# Mutating a minibinder against Spiaf_1220

## The starting design

The target is the UPF0102 protein Spiaf_1220 from Spirochaetaceae, or possibly one domain of it, and the binder is a helical minibinder of 68 residues. Every structure and binding outcome here is a computer prediction, with no experimental measurement behind it.

Target sequence: MTEPEAAAARGRWGEIAATGYLQSCGHRILQNNYKRRTGEVDIISMDGDVIVCTEVKTWFGAGSDDLSRAVSPAKQRRICKTAAVFLLENPRYAGCGVRFDIILIGKDTGISHFSDAFQGAG

Starting binder sequence: MSREERDRRRRRRISRKLLALVESGPMDDDLIDEILEAIAKLDPDDPEERAMIEVARFVLRVVRRARQ

Structure prediction before any mutation:
Amino acid sequence: MTEPEAAAARGRWGEIAATGYLQSCGHRILQNNYKRRTGEVDIISMDGDVIVCTEVKTWFGAGSDDLSRAVSPAKQRRICKTAAVFLLENPRYAGCGVRFDIILIGKDTGISHFSDAFQGAG
Amino acid sequence: MSREERDRRRRRRISRKLLALVESGPMDDDLIDEILEAIAKLDPDDPEERAMIEVARFVLRVVRRARQ
Repeated sequence: MTEPEAAAARGRWGEIAATGYLQSCGHRILQNNYKRRTGEVDIISMDGDVIVCTEVKTWFGAGSDDLSRAVSPAKQRRICKTAAVFLLENPRYAGCGVRFDIILIGKDTGISHFSDAFQGAG
Repeated sequence: MSREERDRRRRRRISRKLLALVESGPMDDDLIDEILEAIAKLDPDDPEERAMIEVARFVLRVVRRARQ
């Protein structure tokens, strides 16, 4: 397996694990790998009446302030724009709240879920 | 044309403007003004129009944050 193939497999595994984790928390999964010109959102789910857009990071390094480098401001903007496209394309969710989560999956540390990790609007 | 058809056409127009704004690279102040004028005409007591106002507000906040 080439290095790019190994990285892709780790990403797929992480998204599957994060999806299962969110389902175990009571989320209803709406979309996986939602891609538009504006960017992509790894998982879109419902937590009650809240649309949750989750970014998944796999094999994230240990011993650092993970959120400060996990999702850059530019990536946050792309995720927020893509969430906006999702709402425009799916008007039945227009009355829902919107939240942005991060799930970190460590090689040795398991799953860390950071709810409301960044704001869609400042 | 029926009221329902007119309302659906108006909402579609607003959605197209919002989509264009989100997909544009540079901030388009003229388009923002058009959207603000359009949502100002919506009835906040009508559940469907209130939902459109809330989506429009979310989109505008996202675009403004990206400008910063």

The binder lays its first and third helices against a target helix and the neighboring strand and loops. From helix 1, Leu18, Leu19 and Val22 cover target Leu88, Val85 and Lys81. From helix 3, Ala51, Val55, Phe58 and Val62 follow a mostly nonpolar surface from target Ala94 to Cys80, while Arg61 and Arg65 reach the target's C-terminal loop.

Each variant is built on, and compared with, the best design so far, called the reference. Mutations always refer to the binder.

## Leu19 to Ile, Arg61 to Phe and Val62 to Asn

Leu19 rests on target Val85 and Leu88, Arg61 on Ala121, and Val62 on Cys80 and Lys81. Together these mutations are strongly disfavored by the calculation, which finds no reliable placement for the binder. Putting a polar amide at a nonpolar contact could be costly, but the mutations' effects cannot be separated.

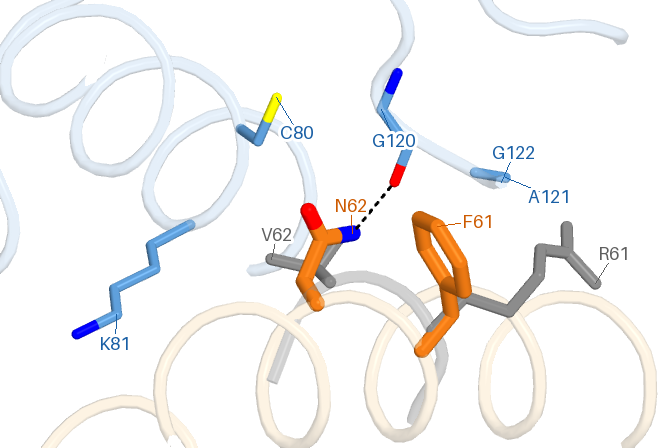
Val62 to Asn and Arg61 to Phe near target Cys80, Lys81 and Ala121, with old side chains gray, new ones orange and target residues blue. Each close-up shows one of several predicted models, with close polar atoms joined by dashes; some don't hold up in repeat predictions, and the text doesn't count them.

## Leu19 to Val

Leu19, which spans target Val85 and Leu88, now changes alone. Predicted binding is reduced. Valine keeps the contact with Leu88 but loses Val85, probably because a side chain one carbon smaller covers less of this hydrophobic patch.

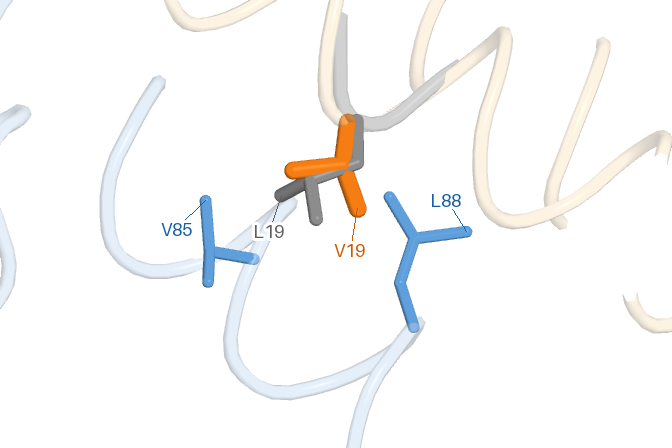
Leu19 to Val beside target Val85 and Leu88.

## Val62 to Phe

Val62 sits in helix 3, against target Cys80 and Lys81. Phenylalanine is expected to hurt badly, and the binder's position becomes uncertain. Both residues are hydrophobic, so the likely problem is a ring too bulky for the space.

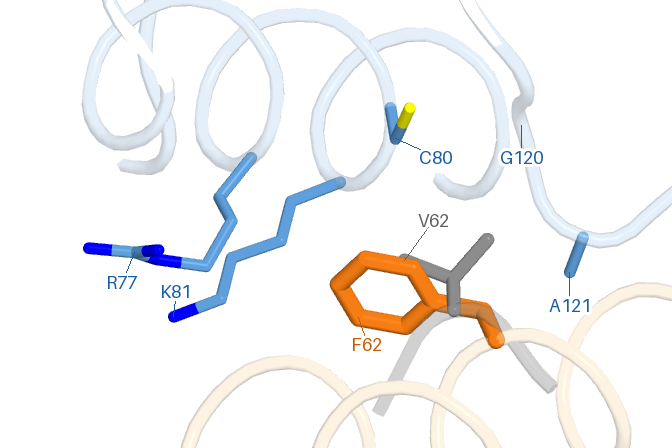
Val62 to Phe near target Arg77, Cys80 and Lys81.

## Leu19 to Glu

Glutamate replaces the leucine lying against target Val85 and Leu88. The modelled interface deteriorates sharply, leaving no trustworthy complex. A carboxylate here would presumably give up water without finding a polar partner in either side chain.

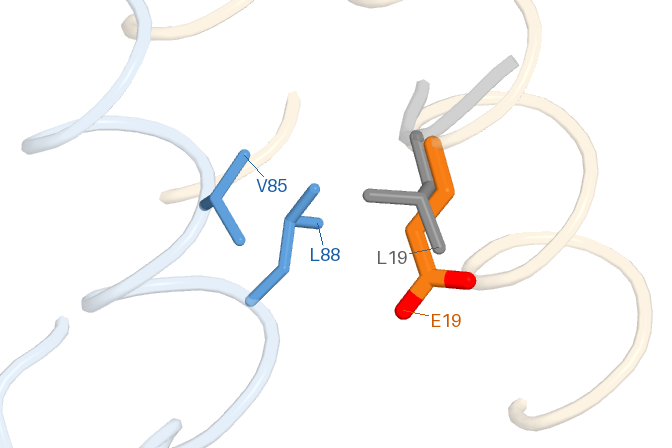
Leu19 to Glu beside target Val85 and Leu88.

## Phe58 to Tyr

Phe58 nestles among target Ala84, Leu87, Val98 and Phe100. With tyrosine, predicted binding is essentially unchanged, so the starting design remains the reference.

The ring keeps Ala84, Leu87 and Val98 and trades Phe100 for Ala121. Nearby, binder Glu54 gains a hydrogen bond to the backbone of target Gly95, while Ala51 loses target Ala94. The site seems to accept a hydroxyl on the ring without rewarding it.

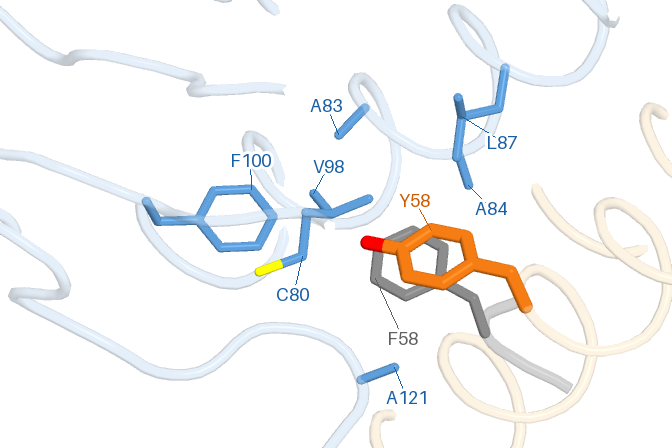
Phe58 to Tyr among target Ala84, Leu87, Val98, Phe100 and Ala121.

## Glu23 to Lys

Glu23, in helix 1, only grazes target Arg37 and Thr38. Reversing its charge greatly reduces predicted binding, and no dependable binding arrangement emerges. Such light contact hardly explains the loss, but charges act over a distance, and lysine may repel Arg37.

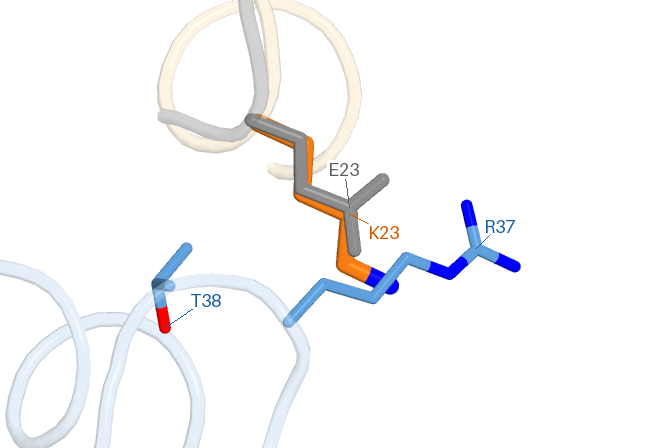
Glu23 to Lys near target Arg37 and Thr38.

## Glu23 to Asn, Val55 to Lys and Arg61 to Asn

Glu23 skims target Arg37 and Thr38, Val55 lies against Leu88 and Ala94, and Arg61 meets Ala121. The combination is disfavored by the calculation.

Asn23 brushes only Thr38, Lys55 keeps Leu88 but loses Ala94, and Asn61 still reaches Ala121. Adding charge at a hydrophobic contact and removing the acid near Arg37 are both plausible causes, though neither is isolated.

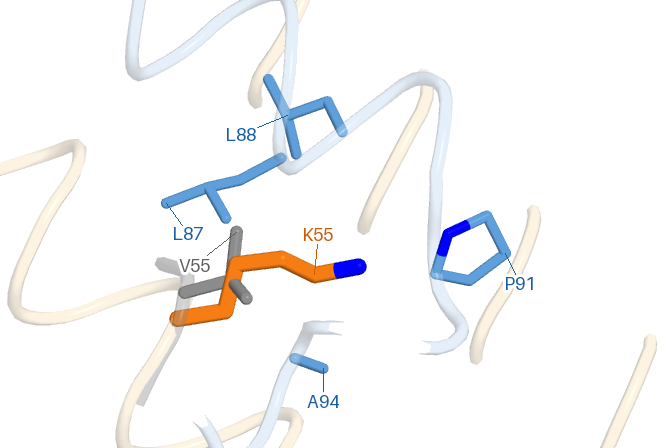
Val55 to Lys near target Leu87, Leu88, Pro91 and Ala94.

## Val55 to Ala

Val55 bridges target Leu88 and Ala94. Trimming it to alanine is expected to hurt severely, and the binder no longer settles convincingly on the target. A lone methyl group probably leaves a gap where valine's branches supply nonpolar surface.

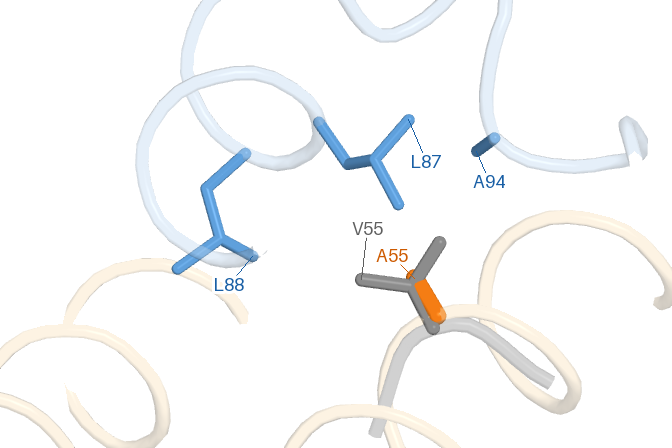
Val55 to Ala near target Leu87, Leu88 and Ala94.

## Glu54 to Asp

Glu54 makes only glancing contact with target Ala94 and Gly95. Shortening it to aspartate leaves predicted binding about the same, and the change is not kept. Asp54 has no persistent target contact, which suggests that the glutamate contributes little.

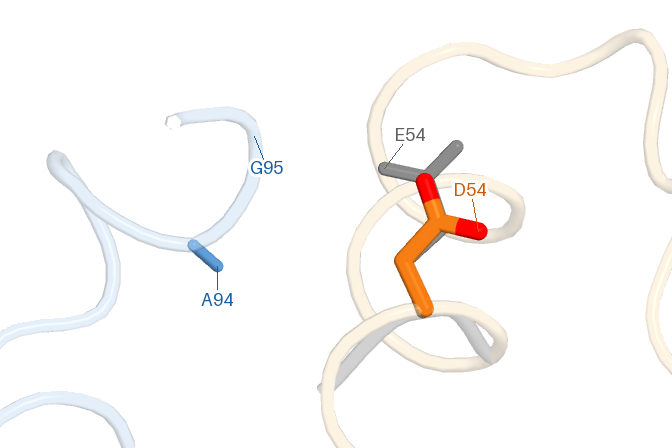
Glu54 to Asp near target Ala94 and Gly95.

## Ala51 to Gln

Ala51, early in helix 3, touches target Ala94. With glutamine the modelled interface improves, and this variant becomes the reference.

Gln51 retains Ala94, and its neighbors shift: binder Glu54 settles against Ala94, Val55 reaches target Leu87, and Arg61 hydrogen-bonds to the backbone of target Ala121, although Phe58 loses target Phe100. The benefit may come from a better seating of the helix, since glutamine gains no new partner itself.

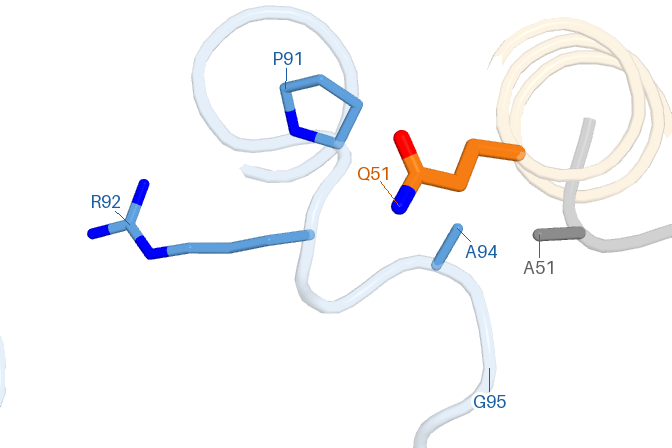
Ala51 to Gln beside target Pro91, Arg92, Ala94 and Gly95.

## Val62 to Phe, with Gln51 in place

In the new reference, Val62 still contacts target Cys80 and Lys81. Phenylalanine is again strongly disfavored by the calculation, with no credible docked arrangement. The same result in both backgrounds supports the idea that space here is limited.

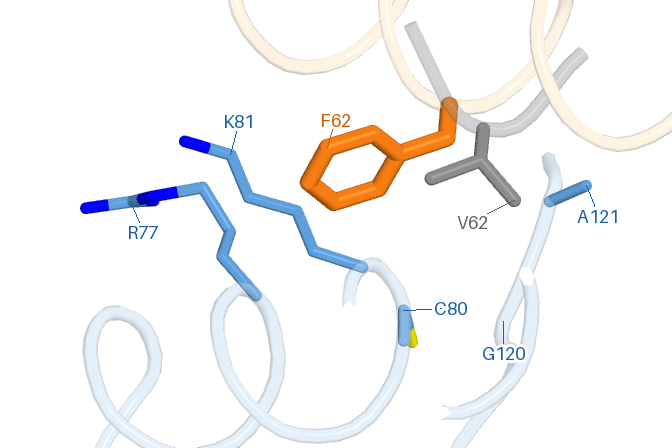
Val62 to Phe near target Cys80, Lys81 and Ala121.

## Phe58 to Tyr and Ala66 to Leu

Phe58 now touches target Ala84, Leu87, Val98 and Ala121, while Ala66, near the end of helix 3, scarcely reaches Arg77 and Lys81. Predicted binding is improved, and both mutations enter the reference.

Tyr58 keeps the same partners, and Leu66 lies against Arg77 and Lys81, whose long hydrocarbon stems can support a nonpolar side chain. The gain comes despite the loss of a salt bridge from binder Glu23 to target Arg37, Arg61's hydrogen bond and Val62's contact with target Cys80. Tyrosine alone was neutral earlier, which points toward Leu66, but leucine is not tested alone.

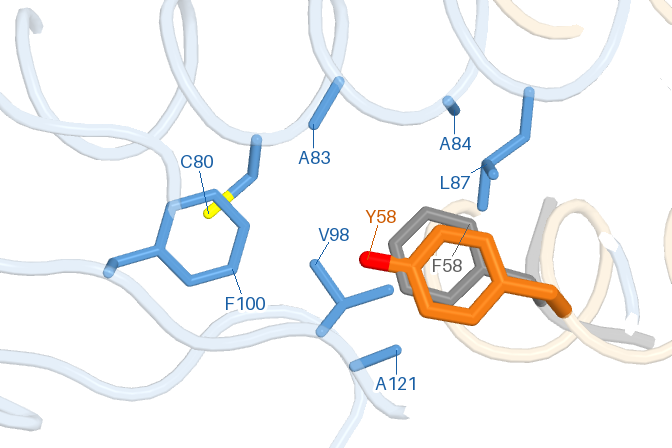
Phe58 to Tyr among target Ala84, Leu87, Val98 and Ala121.

## Val59 to Ala

Val59 leans on target Leu88. With alanine, the modelled interface deteriorates markedly. Ala59 makes no lasting target contact, and binder Arg65 loses its hydrogen bond to the backbone of target Gln119. Removing bulk beside Leu88 may loosen helix 3 well beyond the mutation.

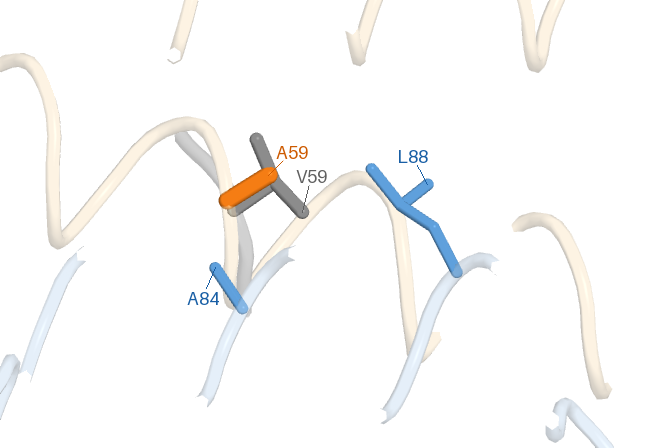
Val59 to Ala near target Ala84 and Leu88.

## Glu54 to Lys

In this reference, Glu54 contacts target Ala94 and hydrogen-bonds to the backbone of Gly95. Lysine is expected neither to help nor to hurt, and the reference stands. Lys54 keeps Ala94 but loses the hydrogen bond, so neither that bond nor the negative charge appears essential.

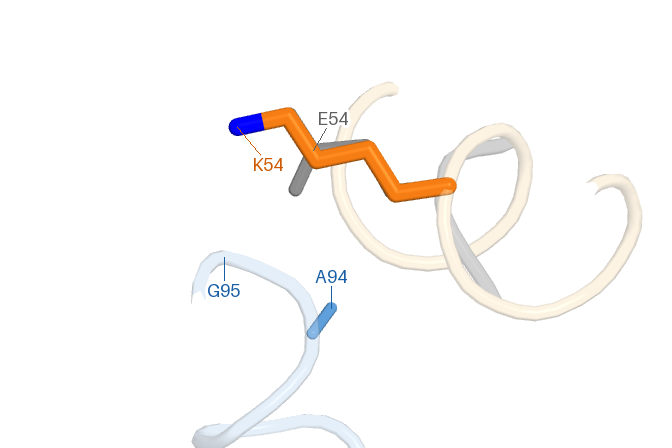
Glu54 to Lys near target Ala94 and Gly95.

## Tyr58 to Asn

The ring of Tyr58 sits among target Ala84, Leu87, Val98 and Ala121. Predicted binding is greatly reduced with asparagine.

Of these partners Asn58 keeps only Leu87, though it hydrogen-bonds to the backbone of target Ala94 and Cys96. Binder Val62 and Leu66 gain contact with target Cys80, but Leu19 loses Val85, Gln51 loses Ala94, and Arg65 loses its bond to Gln119. The new hydrogen bonds apparently cannot replace a ring that fills a nonpolar hollow.

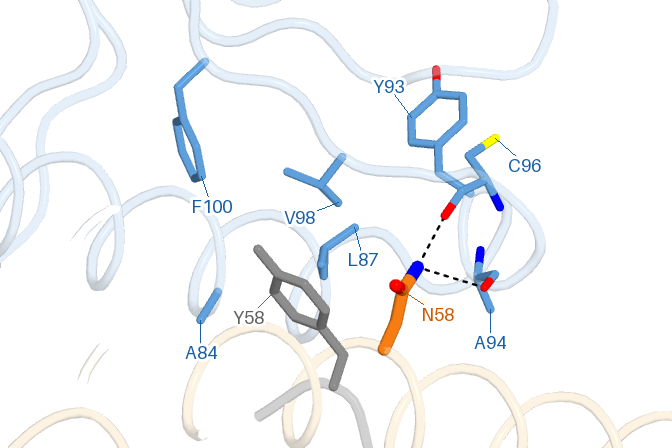
Tyr58 to Asn among target Ala84, Leu87, Ala94, Cys96 and Val98.

## Ser15 to Gln, Leu18 to Ala and Glu49 to Asp

Ser15 lightly brushes target Leu88, Leu18 rests against it, and Glu49 has no stable target contact. This combination is favored by the calculation and becomes the reference.

Gln15 hydrogen-bonds to the backbone of Leu88, Ala18 still touches that residue, and Asp49 stays clear of the target. Binder Met52 and Arg65 gain contacts with target Pro91 and Ala121, respectively. Glutamine's longer reach and a smaller neighbor may let the binder fit more closely, but no single mutation can be credited.

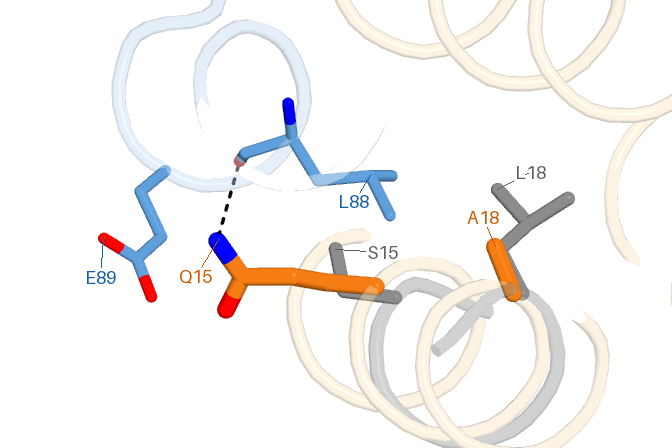
Ser15 to Gln and Leu18 to Ala near target Leu88 and Glu89.

## Leu19 to Ile

Leu19 now contacts target Val85. With isoleucine, predicted binding is about unchanged, so leucine stays. Ile19 touches Leu88 instead. Together with the earlier valine and glutamate variants, this suggests that nonpolar bulk matters more than contact with Val85 specifically.

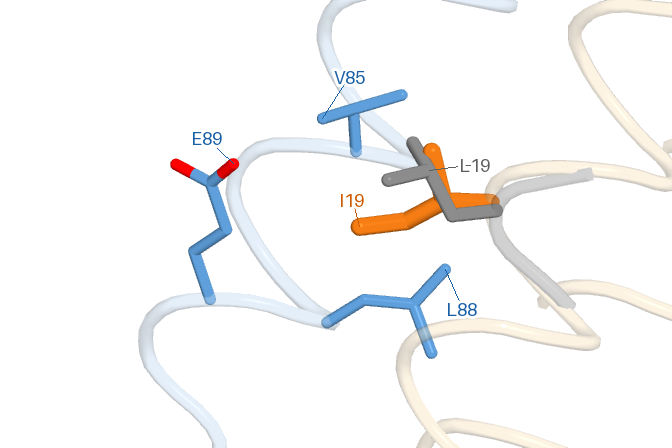
Leu19 to Ile near target Val85, Leu88 and Glu89.

## The final design

The best design carries Ser15 to Gln, Leu18 to Ala, Glu49 to Asp, Ala51 to Gln, Phe58 to Tyr and Ala66 to Leu. Its predicted binding is much improved over the start, and its interface is modelled with confidence.

Final binder sequence: MSREERDRRRRRRIQRKALALVESGPMDDDLIDEILEAIAKLDPDDPEDRQMIEVARYVLRVVRRLRQ

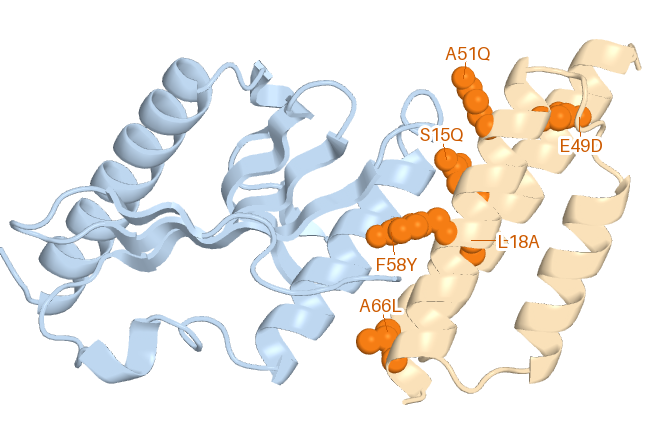
The whole final complex, with the target pale blue, the binder pale orange and side chains that differ from the start as orange spheres.

## What this target wants from a binder

The predictions favor a well-filled hydrophobic center. Binder position 58 calls for an aromatic ring, Phe or Tyr, against target Ala84, Leu87 and Val98. Valines at 55 and 59 cover target Leu88, and position 19 suits Leu or Ile beside Val85 and Leu88. Position 62 does best with its compact valine among the residues tried.

Around that center, the calculations favor Gln51 by target Pro91 and Ala94. As parts of combinations, they also favor Leu66 against target Arg77 and Lys81, and Gln15 bonding to the Leu88 backbone with Ala18 alongside. Arg65's hydrogen bond to the backbone of target Gln119 persists in the final design, though Arg65 itself is never varied. Position 54 tolerates either charge.

The changes predicted to hurt, and so to avoid, are shrinking positions 19, 55 or 59, placing an acid at 19, swapping the ring at 58 for a small polar side chain, crowding 62 with a ring, and putting a positive charge at 23 near target Arg37.